Student: The target is a DUF985 domain-containing protein from Brevundimonas, with this sequence: MDFTVEEVIGNLGLQALDDGVWERAMAAAGGAEPCGVVSAYRLLTPEASHDWRAVEAEELWTVYMGAALEVELATEAGVRLETLTAGSGRWLTVPEGGWIRTRAIGGWCLAGRIGPVQGVGLS

The starting binder is a nanobody: EVQLQASGGGFVQPGGSLRLSCAASGSSLLSYLVGWFRQAPGKEREFVSAISNGETTTSYYADSVKGRFTISRDNSKNTVYLQMNSLRAEDTATYYCAPPGSSTSPGGYAYWGQGTQVTVSS

Tutor: All structures and outcomes here come from a structural model, so they are plausible predictions that remain unverified.

Student: With each chain numbered sequentially, what does the binder replacement p.Gly107Asp do? This CDR3 glycine grazes target Arg53.

Tutor: The ranking is essentially unchanged, so the starting binder remains the working design. The aspartate only brushes target Leu17 and forms no salt bridge with Arg53.

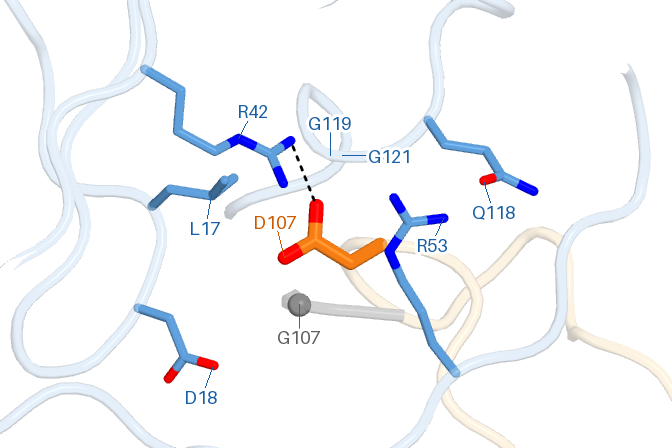
p.Gly107Asp near target Leu17, Asp18 and Arg53, with the old side chain gray, the new one orange and target residues blue. Throughout, dashed lines are the polar contacts of just the one model drawn; the description keeps to bonds found in a majority of the models.

Student: And p.Gly108Glu? This neighboring glycine lightly touches target Arg53 and Gln118.

Tutor: The calculation has no preference. Glutamate finds no lasting partner, so its charge probably faces solvent.

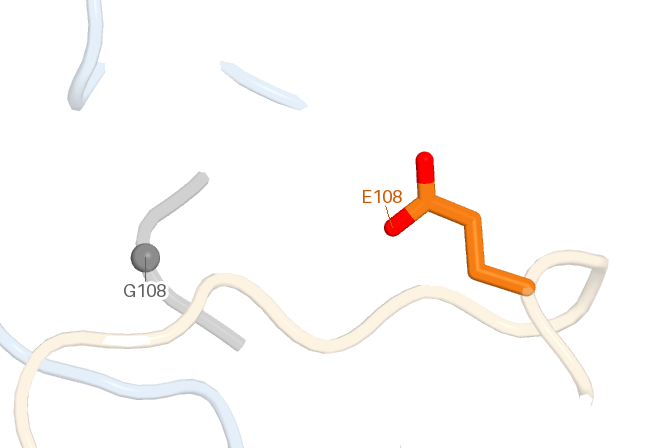
p.Gly108Glu, with no target residue close enough to draw.

Student: In CDR1, Leu33 rests against target Gly97 and Trp99. What about p.Leu33Gly?

Tutor: Affinity is expected to stay about level. Glycine loses those contacts, but the binder shifts and its Ala50 settles against target Trp99, which may compensate.

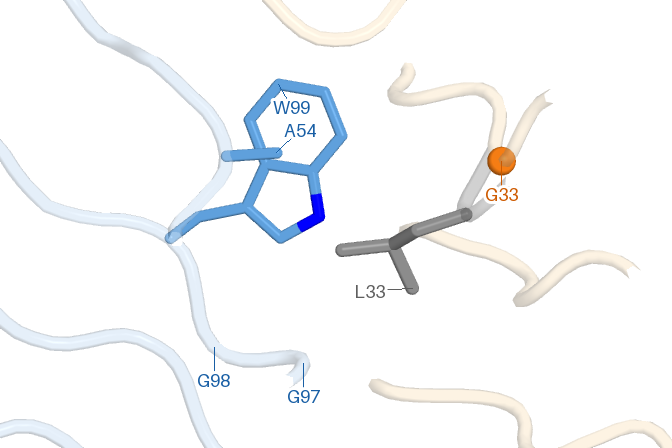
p.Leu33Gly near target Ala54, Gly97, Gly98 and Trp99.

Student: Does p.Thr58Asn matter? This CDR2 threonine lies against target Glu76.

Tutor: It ranks about the same. Asparagine makes no persistent contact, suggesting that the threonine's packing contributes little.

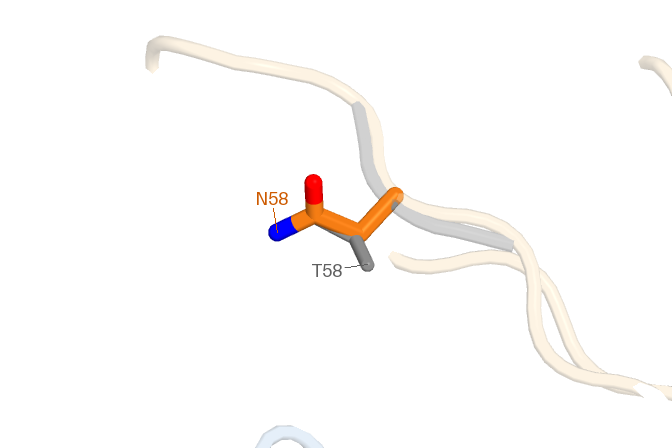
p.Thr58Asn, with no target residue within drawing range.

Student: What about p.Ser105Gly, where the CDR3 serine just reaches target Gln118?

Tutor: Neither version is favored. Glycine has no steady contact. Elsewhere, binder Arg45 packs against target Asp51 and binder Tyr60 hydrogen-bonds to the backbone of target Glu76, while binder Thr58 leaves Glu76. These changes may balance out.

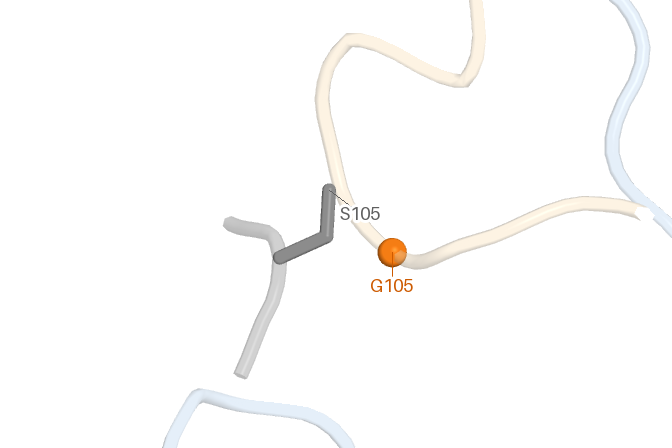
p.Ser105Gly, with no target residue near enough to show.

Student: Suppose we combine p.Leu33Val, p.Gly35Ser and p.Thr58Arg. Leu33 contacts target Gly97 and Trp99, Gly35 in CDR1 skims that tryptophan, and Thr58 meets target Glu76.

Tutor: This variant ranks far worse. The model cannot place it reliably, so there are no new contacts to interpret. A side chain at binder position 35 might crowd target Trp99, but no replacement can be singled out.

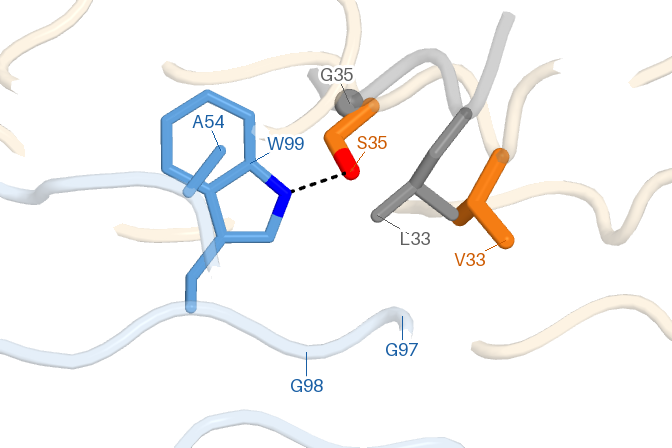
p.Leu33Val and p.Gly35Ser near target Gly97, Gly98 and Trp99.

Student: What if p.Leu33Val comes with p.Ala98Val and p.Gly108Glu? Leu33 and, more faintly, Ala98 in CDR3 touch target Trp99, while Gly108 grazes target Arg53 and Gln118.

Tutor: The calculation strongly disfavors it and yields no dependable pose. Since p.Gly108Glu alone is neutral, suspicion falls on the valines, whose branching may fit poorly beside target Trp99, or on the combination.

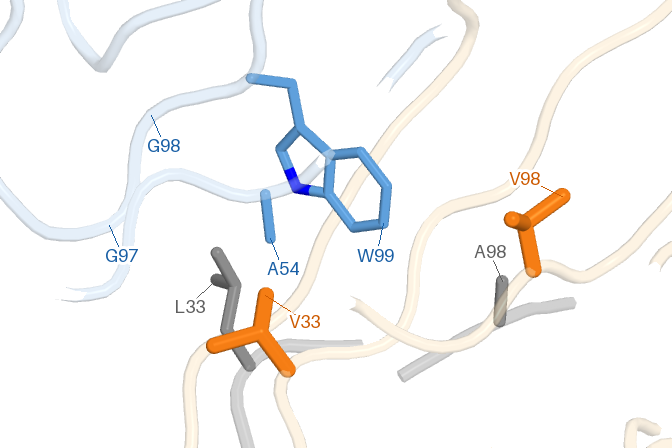
p.Leu33Val and p.Ala98Val near target Ala54, Gly97 and Trp99.

Student: Tyr109 in CDR3 packs against target Asp18 and Asp51 and hydrogen-bonds to the backbone of target Ser49. How does p.Tyr109Trp fare?

Tutor: It is expected to reduce affinity sharply, and the binding arrangement becomes uncertain. The larger indole may not fit where the tyrosine sits. An aromatic swap is not automatically a mild one.

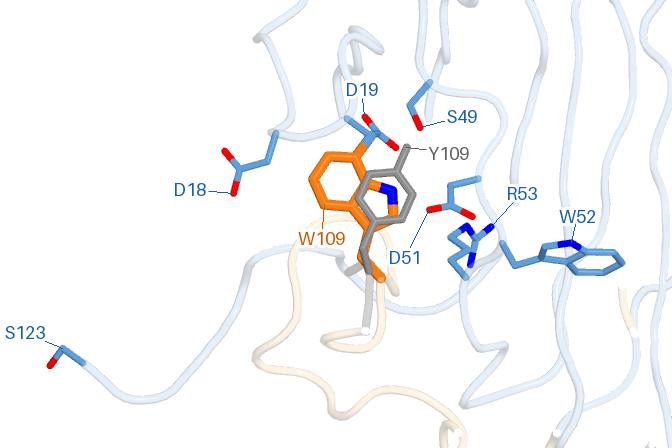
p.Tyr109Trp near target Asp18, Ser49, Asp51 and Trp52.

Student: Consider p.Leu33Glu, p.Gly35Gln and p.Gly108Arg. Leu33 and Gly35 border target Trp99, and Gly108 lightly contacts target Arg53 and Gln118.

Tutor: Together they rank much worse, with no trustworthy placement. Polar bulk beside the target tryptophan could be costly, as could a positive charge near target Arg53, but these effects cannot be separated.

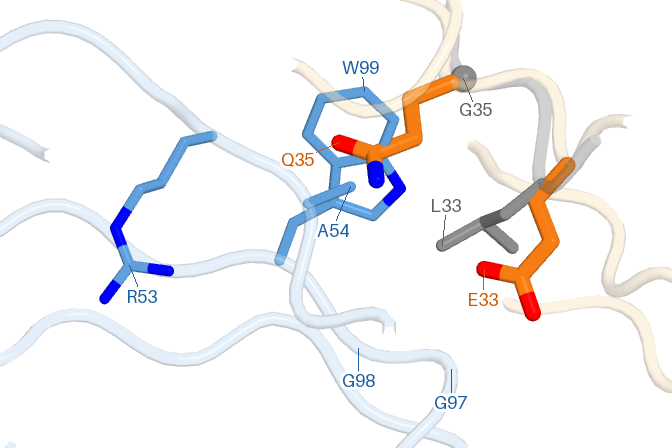
p.Leu33Glu and p.Gly35Gln near target Ala54, Gly97 and Trp99.

Student: And p.Ala110Leu? This CDR3 alanine has only a glancing contact with target Trp52.

Tutor: No real change in affinity is expected. Leucine brushes target Trp52, Ala54 and Trp99, and binder Ala50 packs against Trp99. The nonpolar surroundings suit leucine, but its contacts seem too slight to help.

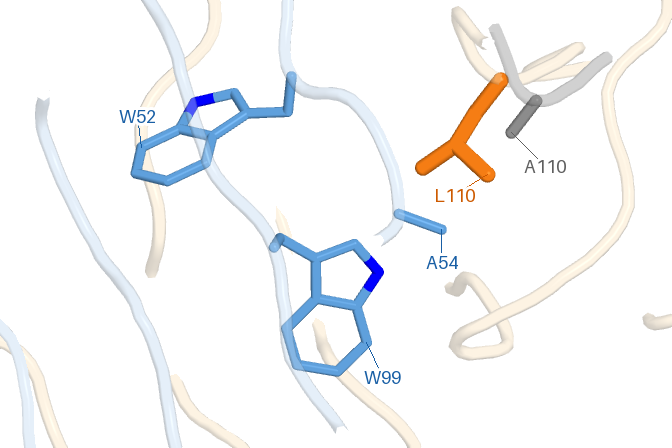
p.Ala110Leu near target Trp52, Ala54 and Trp99.

Student: What of p.Ala98Val, p.Ser102Gln and p.Gly108Glu, all in CDR3? Ala98 skims target Trp99, Ser102 has no regular partner, and Gly108 grazes target Arg53 and Gln118.

Tutor: This variant ranks worse. Valine packs against target Trp99, glutamine brushes target Ala54 and Glu56, and glutamate has no stable contact. The binder shifts, and its Thr58 leaves target Glu76. Both variants carrying Val98 lose ground, hinting that bulk there disturbs the fit, though neither isolates it.

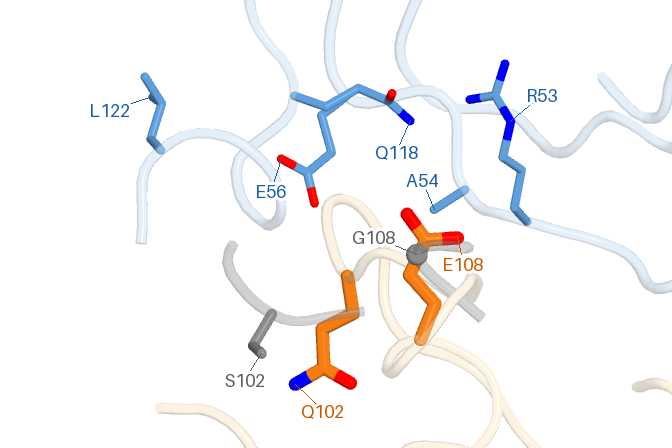
p.Gly108Glu and p.Ser102Gln near target Arg53, Ala54, Glu56 and Gln118.

Student: How about p.Leu33Gly, p.Gly107Ser and p.Tyr109Lys? Leu33 meets target Gly97 and Trp99, Gly107 grazes target Arg53, and Tyr109 engages target Asp18, Ser49 and Asp51.

Tutor: The ranking holds steady, and the working design is still the starting binder. Gly33 loses contact, and Lys109 only brushes target Asp19, Trp52 and Arg53. Ser107 packs against target Leu17 and hydrogen-bonds to target Asp18, perhaps offsetting the losses. The tyrosine's contacts appear replaceable.

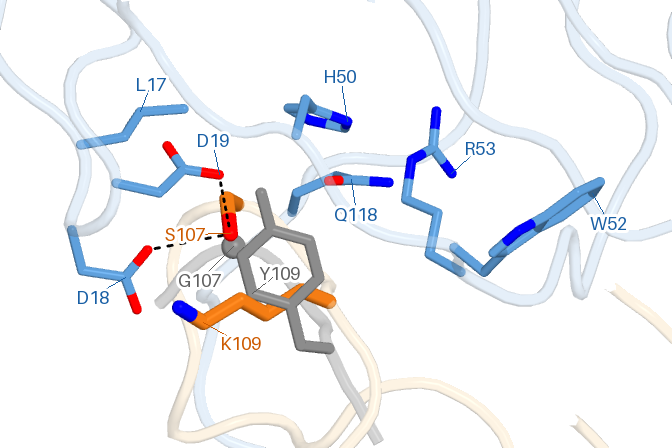
p.Gly107Ser and p.Tyr109Lys near target Leu17, Asp18, Asp19 and Arg53.

Student: Take p.Thr104Gly, p.Gly108Ser and p.Tyr109Leu. Thr104 in CDR3 has no lasting contact, Gly108 skims target Arg53 and Gln118, and Tyr109 engages target Asp18, Ser49 and Asp51.

Tutor: The calculation favors this variant, and it becomes the working design. Gly104 just reaches target Val120, while Ser108 and Leu109 have no steady partners. The binder shifts, bringing its Leu33 against target Ala54 and its Ala50 against target Trp99. A reshaped CDR3 may let it seat better, though no single replacement can take the credit.

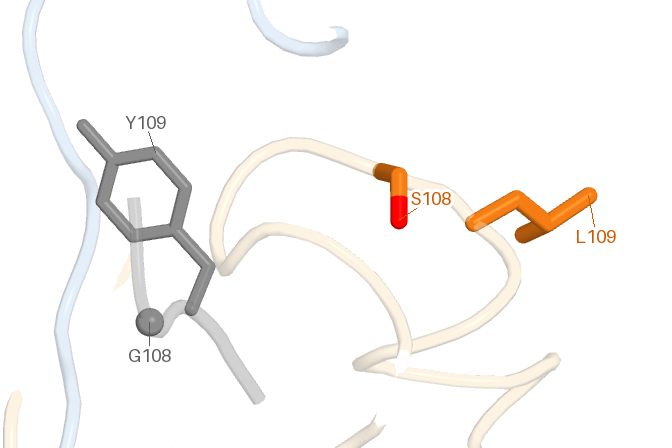
p.Tyr109Leu and p.Gly108Ser, with no target residue close enough to draw.

Student: On that design, what do p.Leu33Ile, p.Val34Ile and p.Tyr111Phe do? Leu33 now lies against target Ala54, Glu56 and Gly97. Val34 in CDR1 grazes target Trp99, and Tyr111 in CDR3 skims target Trp52, Arg53, Ala54 and Trp99.

Tutor: A large reduction in affinity is expected, and no convincing pose emerges. Each replacement is chemically conservative, but altered branching, added bulk or the missing hydroxyl could upset a close fit around target Trp99.

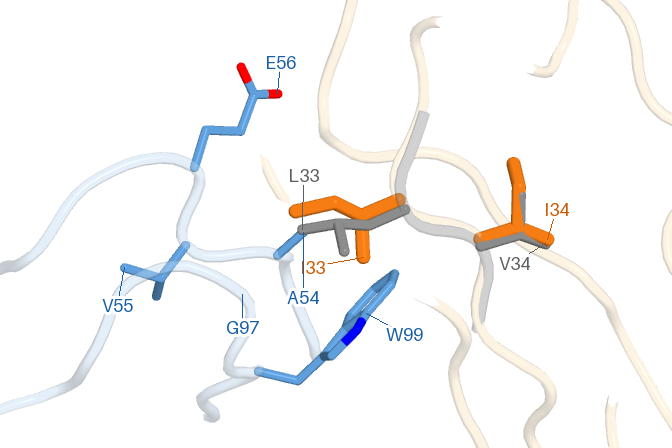
p.Leu33Ile and p.Val34Ile near target Ala54, Glu56, Gly97 and Trp99.

Student: And p.Leu33Thr, p.Gly35Arg and p.Pro106Ala? Leu33 contacts target Ala54, Glu56 and Gly97, Gly35 grazes target Trp99, and Pro106 in CDR3 rests on target Asp51 and Arg53.

Tutor: These are heavily disfavored, with no reliable placement, so the working design stays. Arginine may be too large beside target Trp99, and losing proline may loosen the loop. Every variant enlarging binder Gly35 fares badly, but each also changes Leu33.

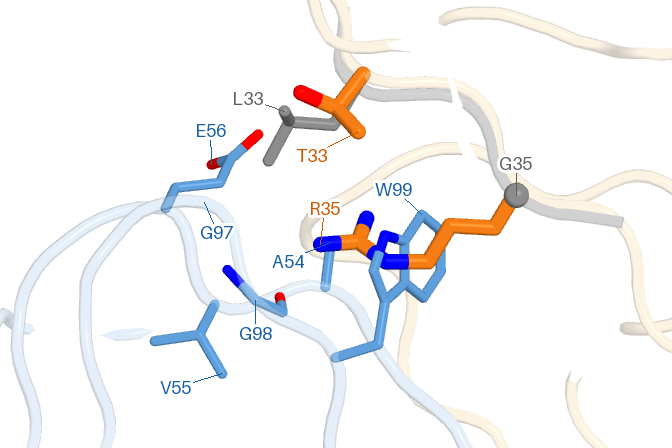
p.Leu33Thr and p.Gly35Arg near target Ala54, Glu56, Gly97 and Trp99.

Student: What about p.Gly101Arg? This CDR3 glycine lightly touches target Glu56.

Tutor: It is expected to enhance affinity and joins the working design. Arginine only brushes target Ala54 and Glu56, without a salt bridge. The pose shifts: binder Leu33 trades target Ala54 and Gly97 for Glu76 and Trp99, binder Glu44 hydrogen-bonds to target His50, and binder Ala50 leaves Trp99. Attraction toward Glu56 or a less flexible loop may contribute, but the arginine's own contacts do not explain the gain.

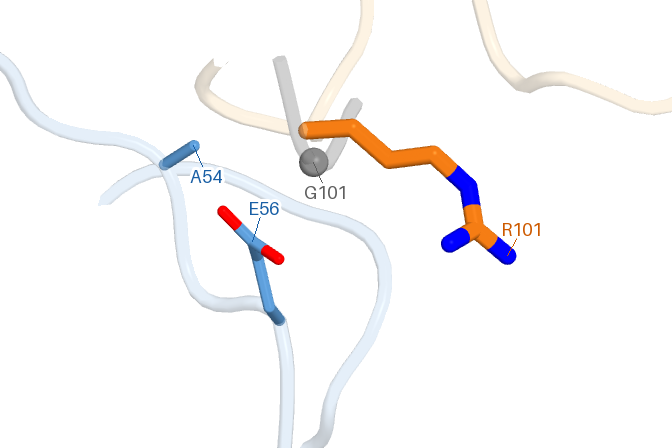
p.Gly101Arg near target Ala54 and Glu56.

Student: Which design is best overall?

Tutor: The one carrying p.Gly101Arg, p.Thr104Gly, p.Gly108Ser and p.Tyr109Leu. It ranks far better than the start, with moderate confidence in its predicted interface. Its sequence is: EVQLQASGGGFVQPGGSLRLSCAASGSSLLSYLVGWFRQAPGKEREFVSAISNGETTTSYYADSVKGRFTISRDNSKNTVYLQMNSLRAEDTATYYCAPPRSSGSPGSLAYWGQGTQVTVSS

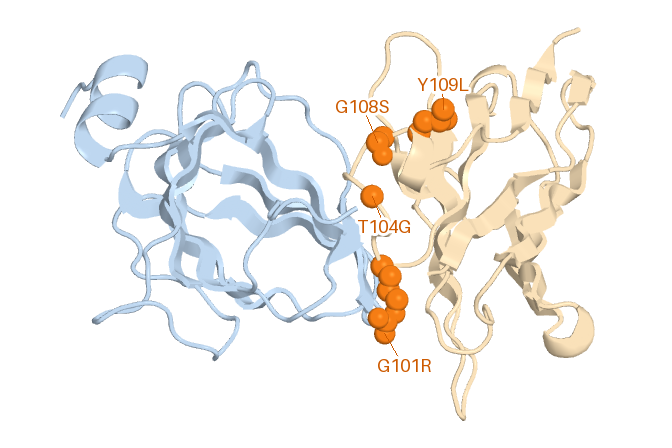
The final complex, with the target pale blue, the binder pale orange and side chains that differ from the start as orange spheres.

Student: So what does this target want from a binder?

Tutor: The predictions favor aromatic cover for target Trp52 and Trp99, flanked by complementary charges. The binder's framework supplies much of this, although no variant alters it. Binder Phe37 packs against both tryptophans, Trp112 against Trp52, Phe47 against target Trp52, Ala74 and Val79, and Tyr60 against target Glu76 and Gly78. Acidic binder Glu44 pairs with target Arg101 and Arg103. Basic binder Arg45 pairs with target Asp51 and makes backbone hydrogen bonds to target Trp52 and Arg101.

In CDR3, binder Pro99 and Tyr111 hydrogen-bond to target Trp99, and Ser102 makes a backbone hydrogen bond to target Glu56. Binder Pro100 lies against target Gly97, Gly98 and Trp99, and Pro106 against target Arg53. The calculation prefers arginine at binder position 101 and the combination of Gly104, Ser108 and Leu109, apparently for how they seat the binder.

The predictions argue against tryptophan at binder position 109. Less certainly, because the evidence comes from combined replacements, they favor keeping binder Gly35 and Ala98 small and leaving leucine at 33, where glycine is the only alternative seen to be tolerated.